User: Which surface does this antibody Fv cover on its target, a glutaredoxin domain-containing protein from Oceanobacillus?

Target: MDNYDVIIYVSDNNQYCTKVVNLVKKYDVTYKIKNVTQNRDYMTEMQKKGVYGTPAMFVKGEKLSILGFQKERIHHTLRKVEN

Starting Fv: VH: QVQLVQSGAEVKKPGSSVKVSCKASGGTIRSYVISWVRQAPGQGLEWMGWIFLLEGKINYAQKFQGRVIITADESSNTAYMELNSLKSEDTAVYYCAKIRKGAVDENGLLEPNPFNIWGQGTMVTVSS VL: DIVLTQTPLSLPVSLGDQASISCRSSQSLLYSDGDTYLHWYLQKPGQSPKLLIYKVSDRFSGVPDRFSGSGSGTDFTLKISRVEAEDLGVYFCSQTLQTPSITFGAGTKLELK

Predicted structure:
Amino acid sequence: MDNYDVIIYVSDNNQYCTKVVNLVKKYDVTYKIKNVTQNRDYMTEMQKKGVYGTPAMFVKGEKLSILGFQKERIHHTLRKVEN
Amino acid sequence: QVQLVQSGAEVKKPGSSVKVSCKASGGTIRSYVISWVRQAPGQGLEWMGWIFLLEGKINYAQKFQGRVIITADESSNTAYMELNSLKSEDTAVYYCAKIRKGAVDENGLLEPNPFNIWGQGTMVTVSS
Amino acid sequence: DIVLTQTPLSLPVSLGDQASISCRSSQSLLYSDGDTYLHWYLQKPGQSPKLLIYKVSDRFSGVPDRFSGSGSGTDFTLKISRVEAEDLGVYFCSQTLQTPSITFGAGTKLELK
């Protein structure tokens, strides 16, 4: 299946989604951006994981998603996964 | 540190095929976008195509569509480029190169990252 | 099909000179993410190309700060503040905006007078 280090659910016209994506780009990790506005299947997928808002970031090996632009939490988590 | 090591030089006759290998070390090829770029003697660089195993995607430059086959083998951590129906104008140094770890944007497209690591090149000479 | 035009094709210099190389794109290289996907490579004689500058102005790891990139839209410049012997070779600009169709400039040969 998709085995990305990071999955990021985003929606259109959300500045915090842009901020999360730009932060993730600074790390040497595989990531896939899933736009829930443009693809209803991605909205359903995110909701099945128990999350109902964007940006929502899921990191391989982490139990809890990161909701919103939590800069320090994103940094700490991605440093563990990088490489 | 990631390294790409290519197979040795080859001399081929017109109409034959060549298969160049590109072995990765210091990283897992599944996570990389591996591109092939060639350079004819005294000429510039020409992109041929890429493979991204994580997405199961392979894309070819239009010029090479139908003649090039790009594959990869996870178990040997090696990518391959095969060029068929060789002509004298296919004489070139063939490079494999990788971008940073692959990423897919919200449009389903690969992030347009540059090549950060290149193999040493493989000279392919096509002559009768 | 994005065409990159480099000038000059040959740039003779003395060691210690400042060098400036231009790359012009047939269309804007600004991507929807706000980044501009124009890159610079150096190919020394007998070697594979090596990444110098990515996304217009970002130096790749280990690249000396005498190399700088600038530009926007369709016009881009690579500058070398003080040319050293190890800087000699062919400089290529490249764009990755049209994935999968990547293109390169024809190259600029930096050589001693």

Model: It covers a strand, the loop and helix end leading into it, and a stretch near the N-terminus. Every structure and outcome here is a computed view of the interface, with no laboratory measurement behind it.

Binder residues are marked HC for heavy chain or LC for light chain, and numbering is sequential along each chain. HC CDR3 follows target D28 to N35, HC CDR2 meets target N3 and Y4, and LC D33 and D35 form salt bridges with target K25.

User: The first trial is HC A103F with HC D105E. Is this variant a stronger binder than the parent sequence?

Model: Yes, it is predicted to be stronger, and both CDR3 changes enter the parent sequence. Like alanine, phenylalanine rests against target Y31, but its ring offers more surface. HC 105 goes from grazing target I33 to grazing K32.

The pose also shifts. HC K98 gains a salt bridge with target D28, and HC G102 gains backbone hydrogen bonds with target V29 and Y31. Packing of HC L54 against target T30 and HC E55 against target Y4 is lost, as is HC R100's bond to target Y27. Better strand pairing may explain the gain, but neither change can be credited alone.

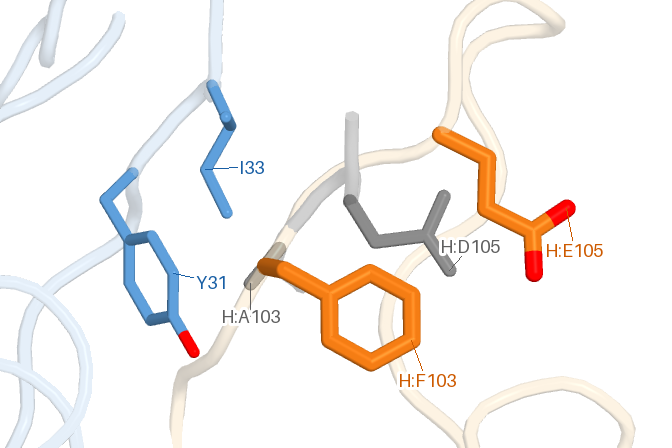
HC A103F and D105E near target Y31 and I33, with old side chains gray, new ones orange and target residues blue. Here and below, any dashes link polar atoms that lie close in one sampled model; the discussion ignores those that don't recur across predictions.

User: Is binding preserved, improved or reduced following HC L54I and G102E?

Model: Greatly reduced, by prediction. In the parent, HC L54 lies against target N3 and Y4, while HC G102 pairs with the target strand. The variant has no reliable pose, so it is only an inference that glutamate crowds the close approach glycine allows.

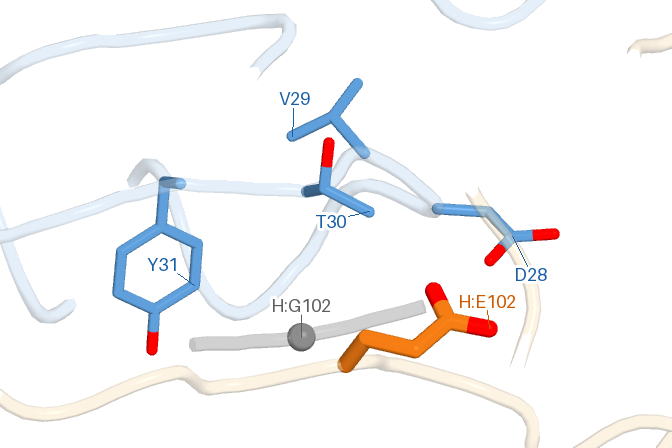
HC G102E beside target D28, V29, T30 and Y31.

User: Predict the consequence of HC I58T and E106W for target engagement.

Model: Probably much weaker engagement. HC E106 hydrogen bonds to Y42 on a target helix, whereas tryptophan finds no lasting partner. HC 58, in CDR2, has no stable contact either way. The lost bond is a plausible cause, though threonine could act indirectly.

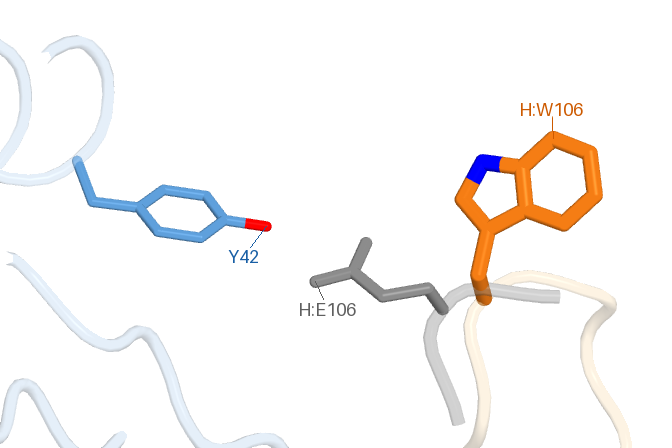
HC E106W with target Y42.

User: Is the HC R30G and R100K variant a stronger binder?

Model: No, it is expected to bind about as well, so the parent sequence stays. Glycine gives up a faint CDR1 contact with target N3. At HC 100, arginine hydrogen bonds to the backbone of target K25 and K26, and lysine to that of K25 and Y27. HC Y32 also gains contact with target N83. Either positive side chain seems to suit the carbonyls around this helix end.

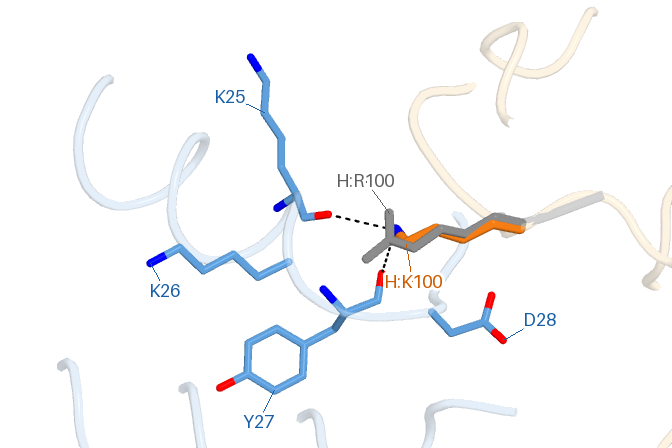
HC R100K beside target K25 through D28.

User: Does HC K98Y with F103Y bind more strongly than the parent sequence?

Model: No, the prediction is far weaker. Tyrosine at HC 98 removes the charge that pairs with target D28, and at HC 103 it adds a hydroxyl to the ring facing target Y31. Without a dependable pose, the new contacts are unknown, and either change could be responsible.

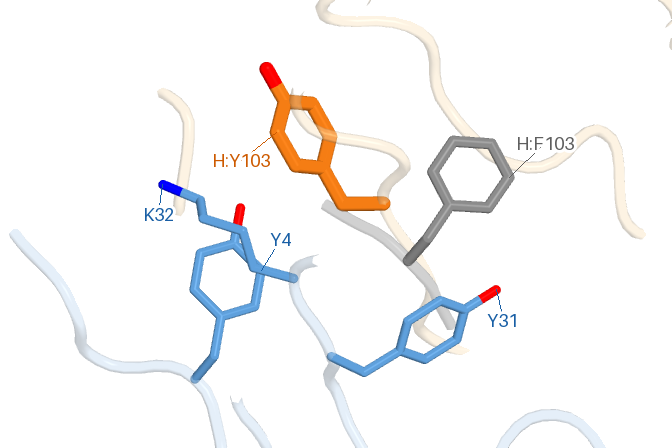
HC F103Y with target Y4, Y31 and K32.

User: Do HC G102I and V104F preserve, improve or reduce binding?

Model: Modelled binding is sharply reduced. HC V104 fits among target Y4, T30 and K32 and, like HC G102, bonds to the backbone of target Y31. The variant cannot be placed with confidence, but added bulk could push the two backbones apart.

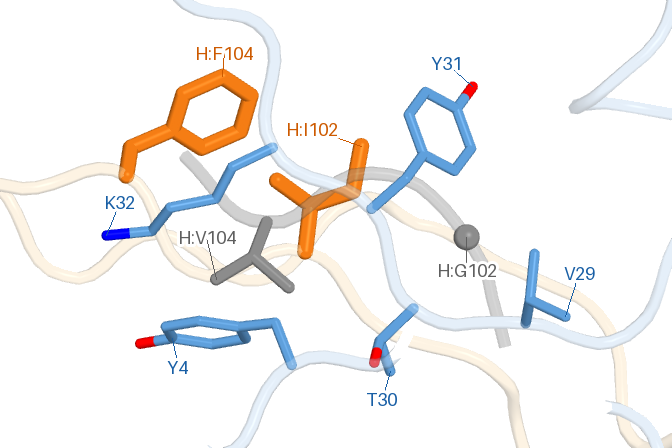
HC V104F and G102I laid onto the parent's pose, with target Y4 and V29 through K32.

User: What should HC L54I and E105I do to engagement?

Model: Probably weaken it greatly. Isoleucine at HC 54 keeps leucine's contact with target N3 but loses Y4, perhaps because it branches closer to the backbone. HC 105 only brushes target K32 before and after. These small differences do not fully explain the drop.

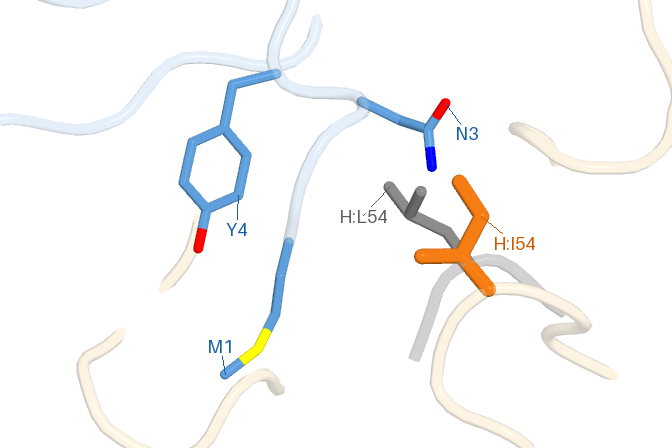
HC L54I near target M1, N3 and Y4.

User: Is the HC L54R and E106M variant stronger?

Model: No, it is predicted to be a much weaker binder. Arginine still touches target N3 and adds a hydrogen bond to its backbone, but leaves target Y4. Methionine loses glutamate's bond to target Y42. New packing between HC L110 and target T30 apparently cannot compensate.

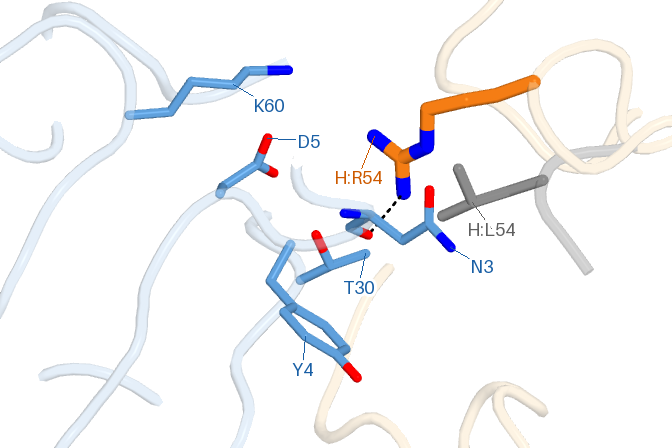
HC L54R among target N3, Y4, D5, T30 and K60.

User: Does HC R100F with N116F outdo the parent sequence?

Model: No, computed binding is far weaker. HC 100 trades its bonds to the target backbone for packing against target K26, Y27 and D28. HC 116, late in CDR3, likewise trades a hydrogen bond with target D28 for packing. The rings probably cover polar groups that they cannot satisfy, outweighing a new contact between HC F103 and target I33.

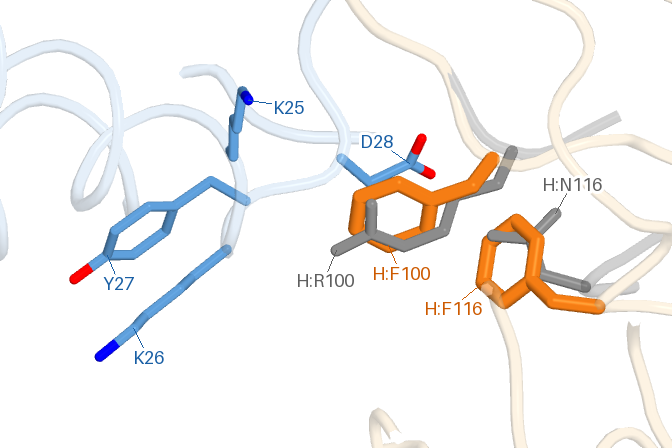
HC R100F and N116F beside target K25 through D28.

User: How does binding fare following HC G102D and F103L?

Model: It is predicted to fall steeply, and no trustworthy pose emerges. Aspartate may disturb glycine's pairing with target V29 and Y31 and bring negative charge near target D28. Leucine removes the aromatic partner of target Y31, which could also matter.

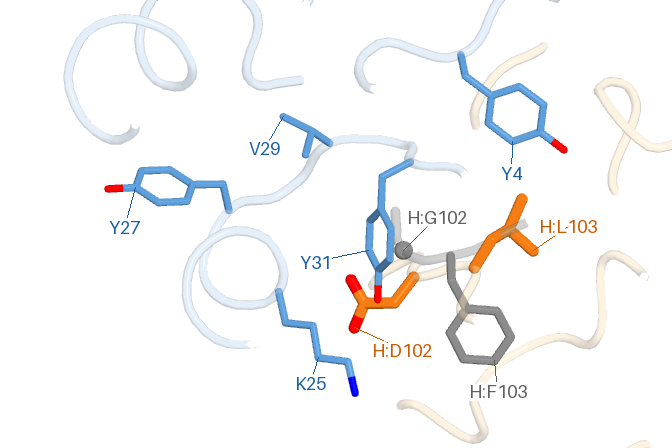
HC G102D and F103L with target Y4, K25, Y27, V29 and Y31.

User: Predict the effect of HC F103A and LC P100T on engagement.

Model: Probably weaker engagement. Alanine still reaches target Y31, with less surface than phenylalanine, and HC V104 loses its packing against target T30. LC 100, in CDR3, has no persistent contact in either form. This suggests the ring helps, though the LC change may contribute to the loss.

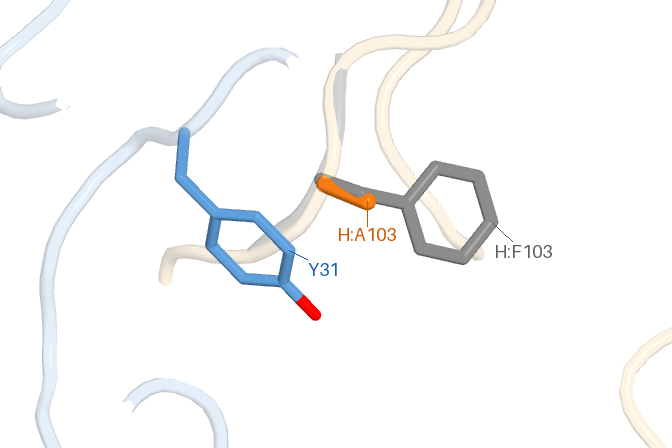
HC F103A beside target Y31.

User: Do HC S31G and V104L make a stronger binder?

Model: No, a far weaker one is predicted. HC 31, in CDR1, skims target T30 either way. At HC 104, valine's packing and backbone bond give way to glancing contacts with target Y4, Y31 and K32. HC F103 gains contact with target I33 and HC E111 bonds to target Y31, but leucine seems too long for this spot.

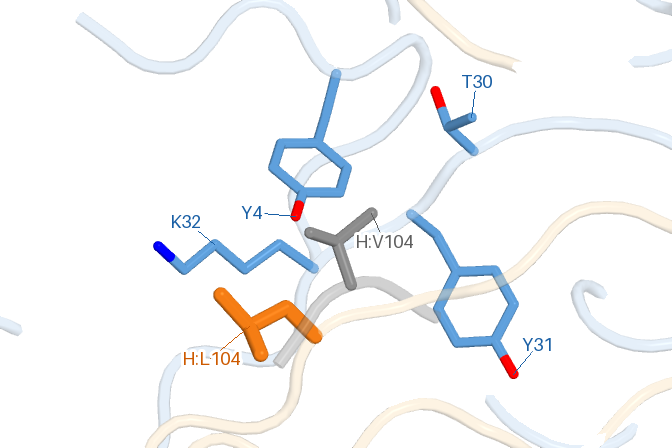
HC V104L among target Y4, T30, Y31 and K32.

User: Is HC E106F with LC T99P stronger than the parent sequence?

Model: No, it is expected to be weaker. Phenylalanine loses the hydrogen bond to target Y42 and only grazes K32. LC 99, in CDR3, makes no regular contact before or after, although proline could reshape its loop. The missing polar bond is again a plausible cause.

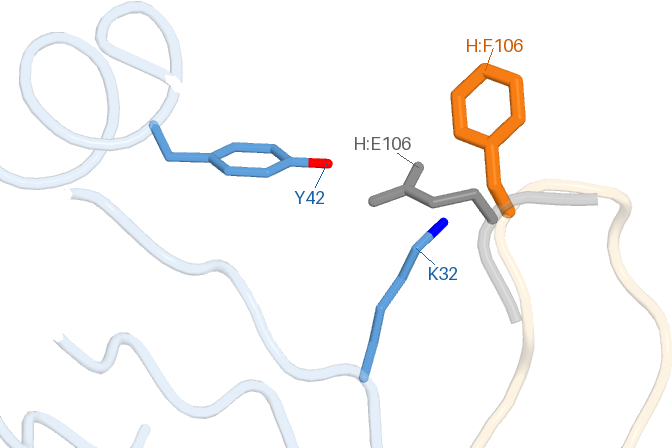
HC E106F with target K32 and Y42.

User: Is binding preserved, improved or reduced following HC E55W and R100K?

Model: Improved, according to the prediction, and both changes join the parent sequence. In CDR2, tryptophan replaces glutamate's hydrogen bond to target Y4 with packing against N3 and Y4. Lysine keeps the backbone bond to target K25 and switches from K26 to Y27.

HC Y32 now meets target N83, HC E106 meets target K32, and HC E111 bonds to target Y31. HC K101 and V104 lose packing against target T30 and Y4, respectively. Since HC R100K appears earlier in a neutral pair, tryptophan's broad ring may be the benefit, but no trial isolates it.

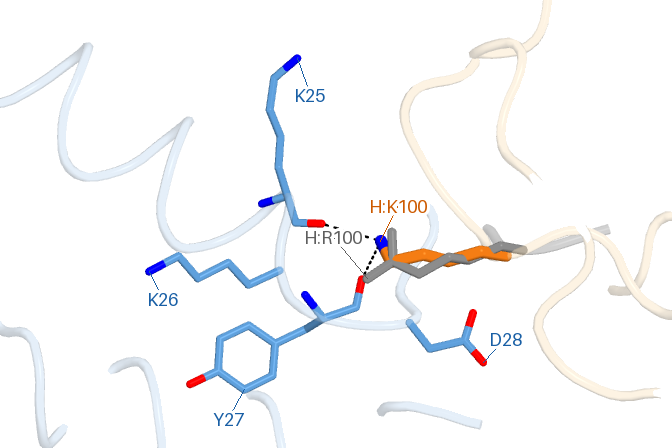
HC R100K with target K25, K26, Y27 and D28.

User: What consequence do HC G102S and F103L have for engagement?

Model: Probably much weaker engagement, with no reliable pose to inspect. Even serine may be too large where glycine pairs with target V29 and Y31, but the ring against target Y31 disappears at the same time.

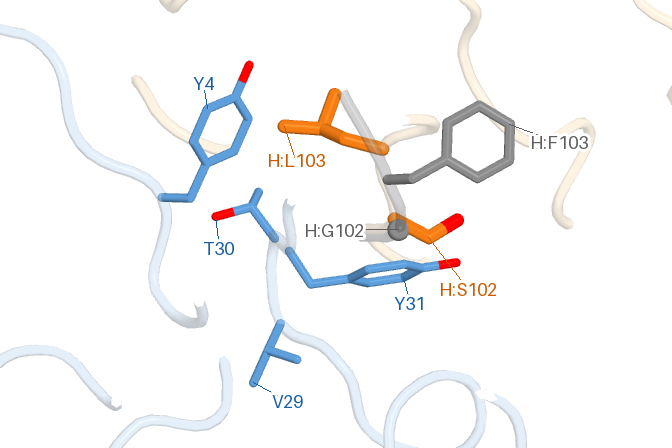
HC G102S and F103L near target Y4, V29, T30 and Y31.

User: Which design is best overall?

Model: The best predicted binder carries HC E55W, R100K, A103F and D105E, and its interface is modelled with confidence.

Final Fv: VH: QVQLVQSGAEVKKPGSSVKVSCKASGGTIRSYVISWVRQAPGQGLEWMGWIFLLWGKINYAQKFQGRVIITADESSNTAYMELNSLKSEDTAVYYCAKIKKGFVEENGLLEPNPFNIWGQGTMVTVSS VL: DIVLTQTPLSLPVSLGDQASISCRSSQSLLYSDGDTYLHWYLQKPGQSPKLLIYKVSDRFSGVPDRFSGSGSGTDFTLKISRVEAEDLGVYFCSQTLQTPSITFGAGTKLELK

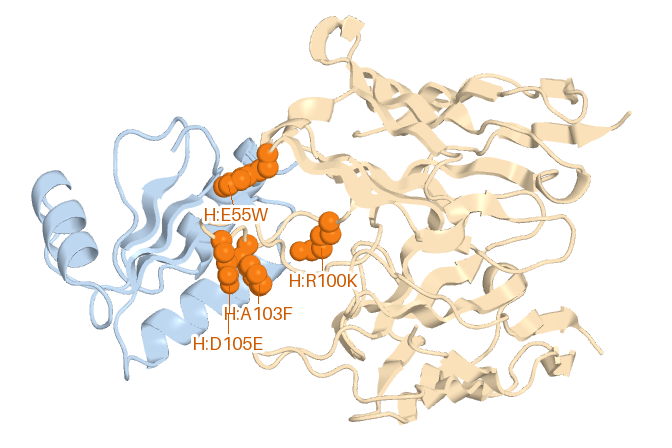
The whole final complex, with the target pale blue, the binder pale orange and side chains that differ from the start as orange spheres.

User: What does this target want from a binder?

Model: The predictions favor an HC CDR3 that pairs backbone to backbone with target V29 and Y31, using glycine at HC 102, phenylalanine at HC 103 and compact valine at HC 104. By target N3 and Y4, they favor leucine at HC 54 and tryptophan at HC 55.

Around that core they favor polar partners: HC K98 and N116 for target D28, lysine or arginine at HC 100 for the helix end, and HC E106 for target Y42. LC D33 and D35, never varied, pair with target K25.

Because the changes come in pairs, each preference is an inference. The predictions argue against adding a side chain at HC 102, enlarging HC 104, or replacing those polar partners with hydrophobic or aromatic residues.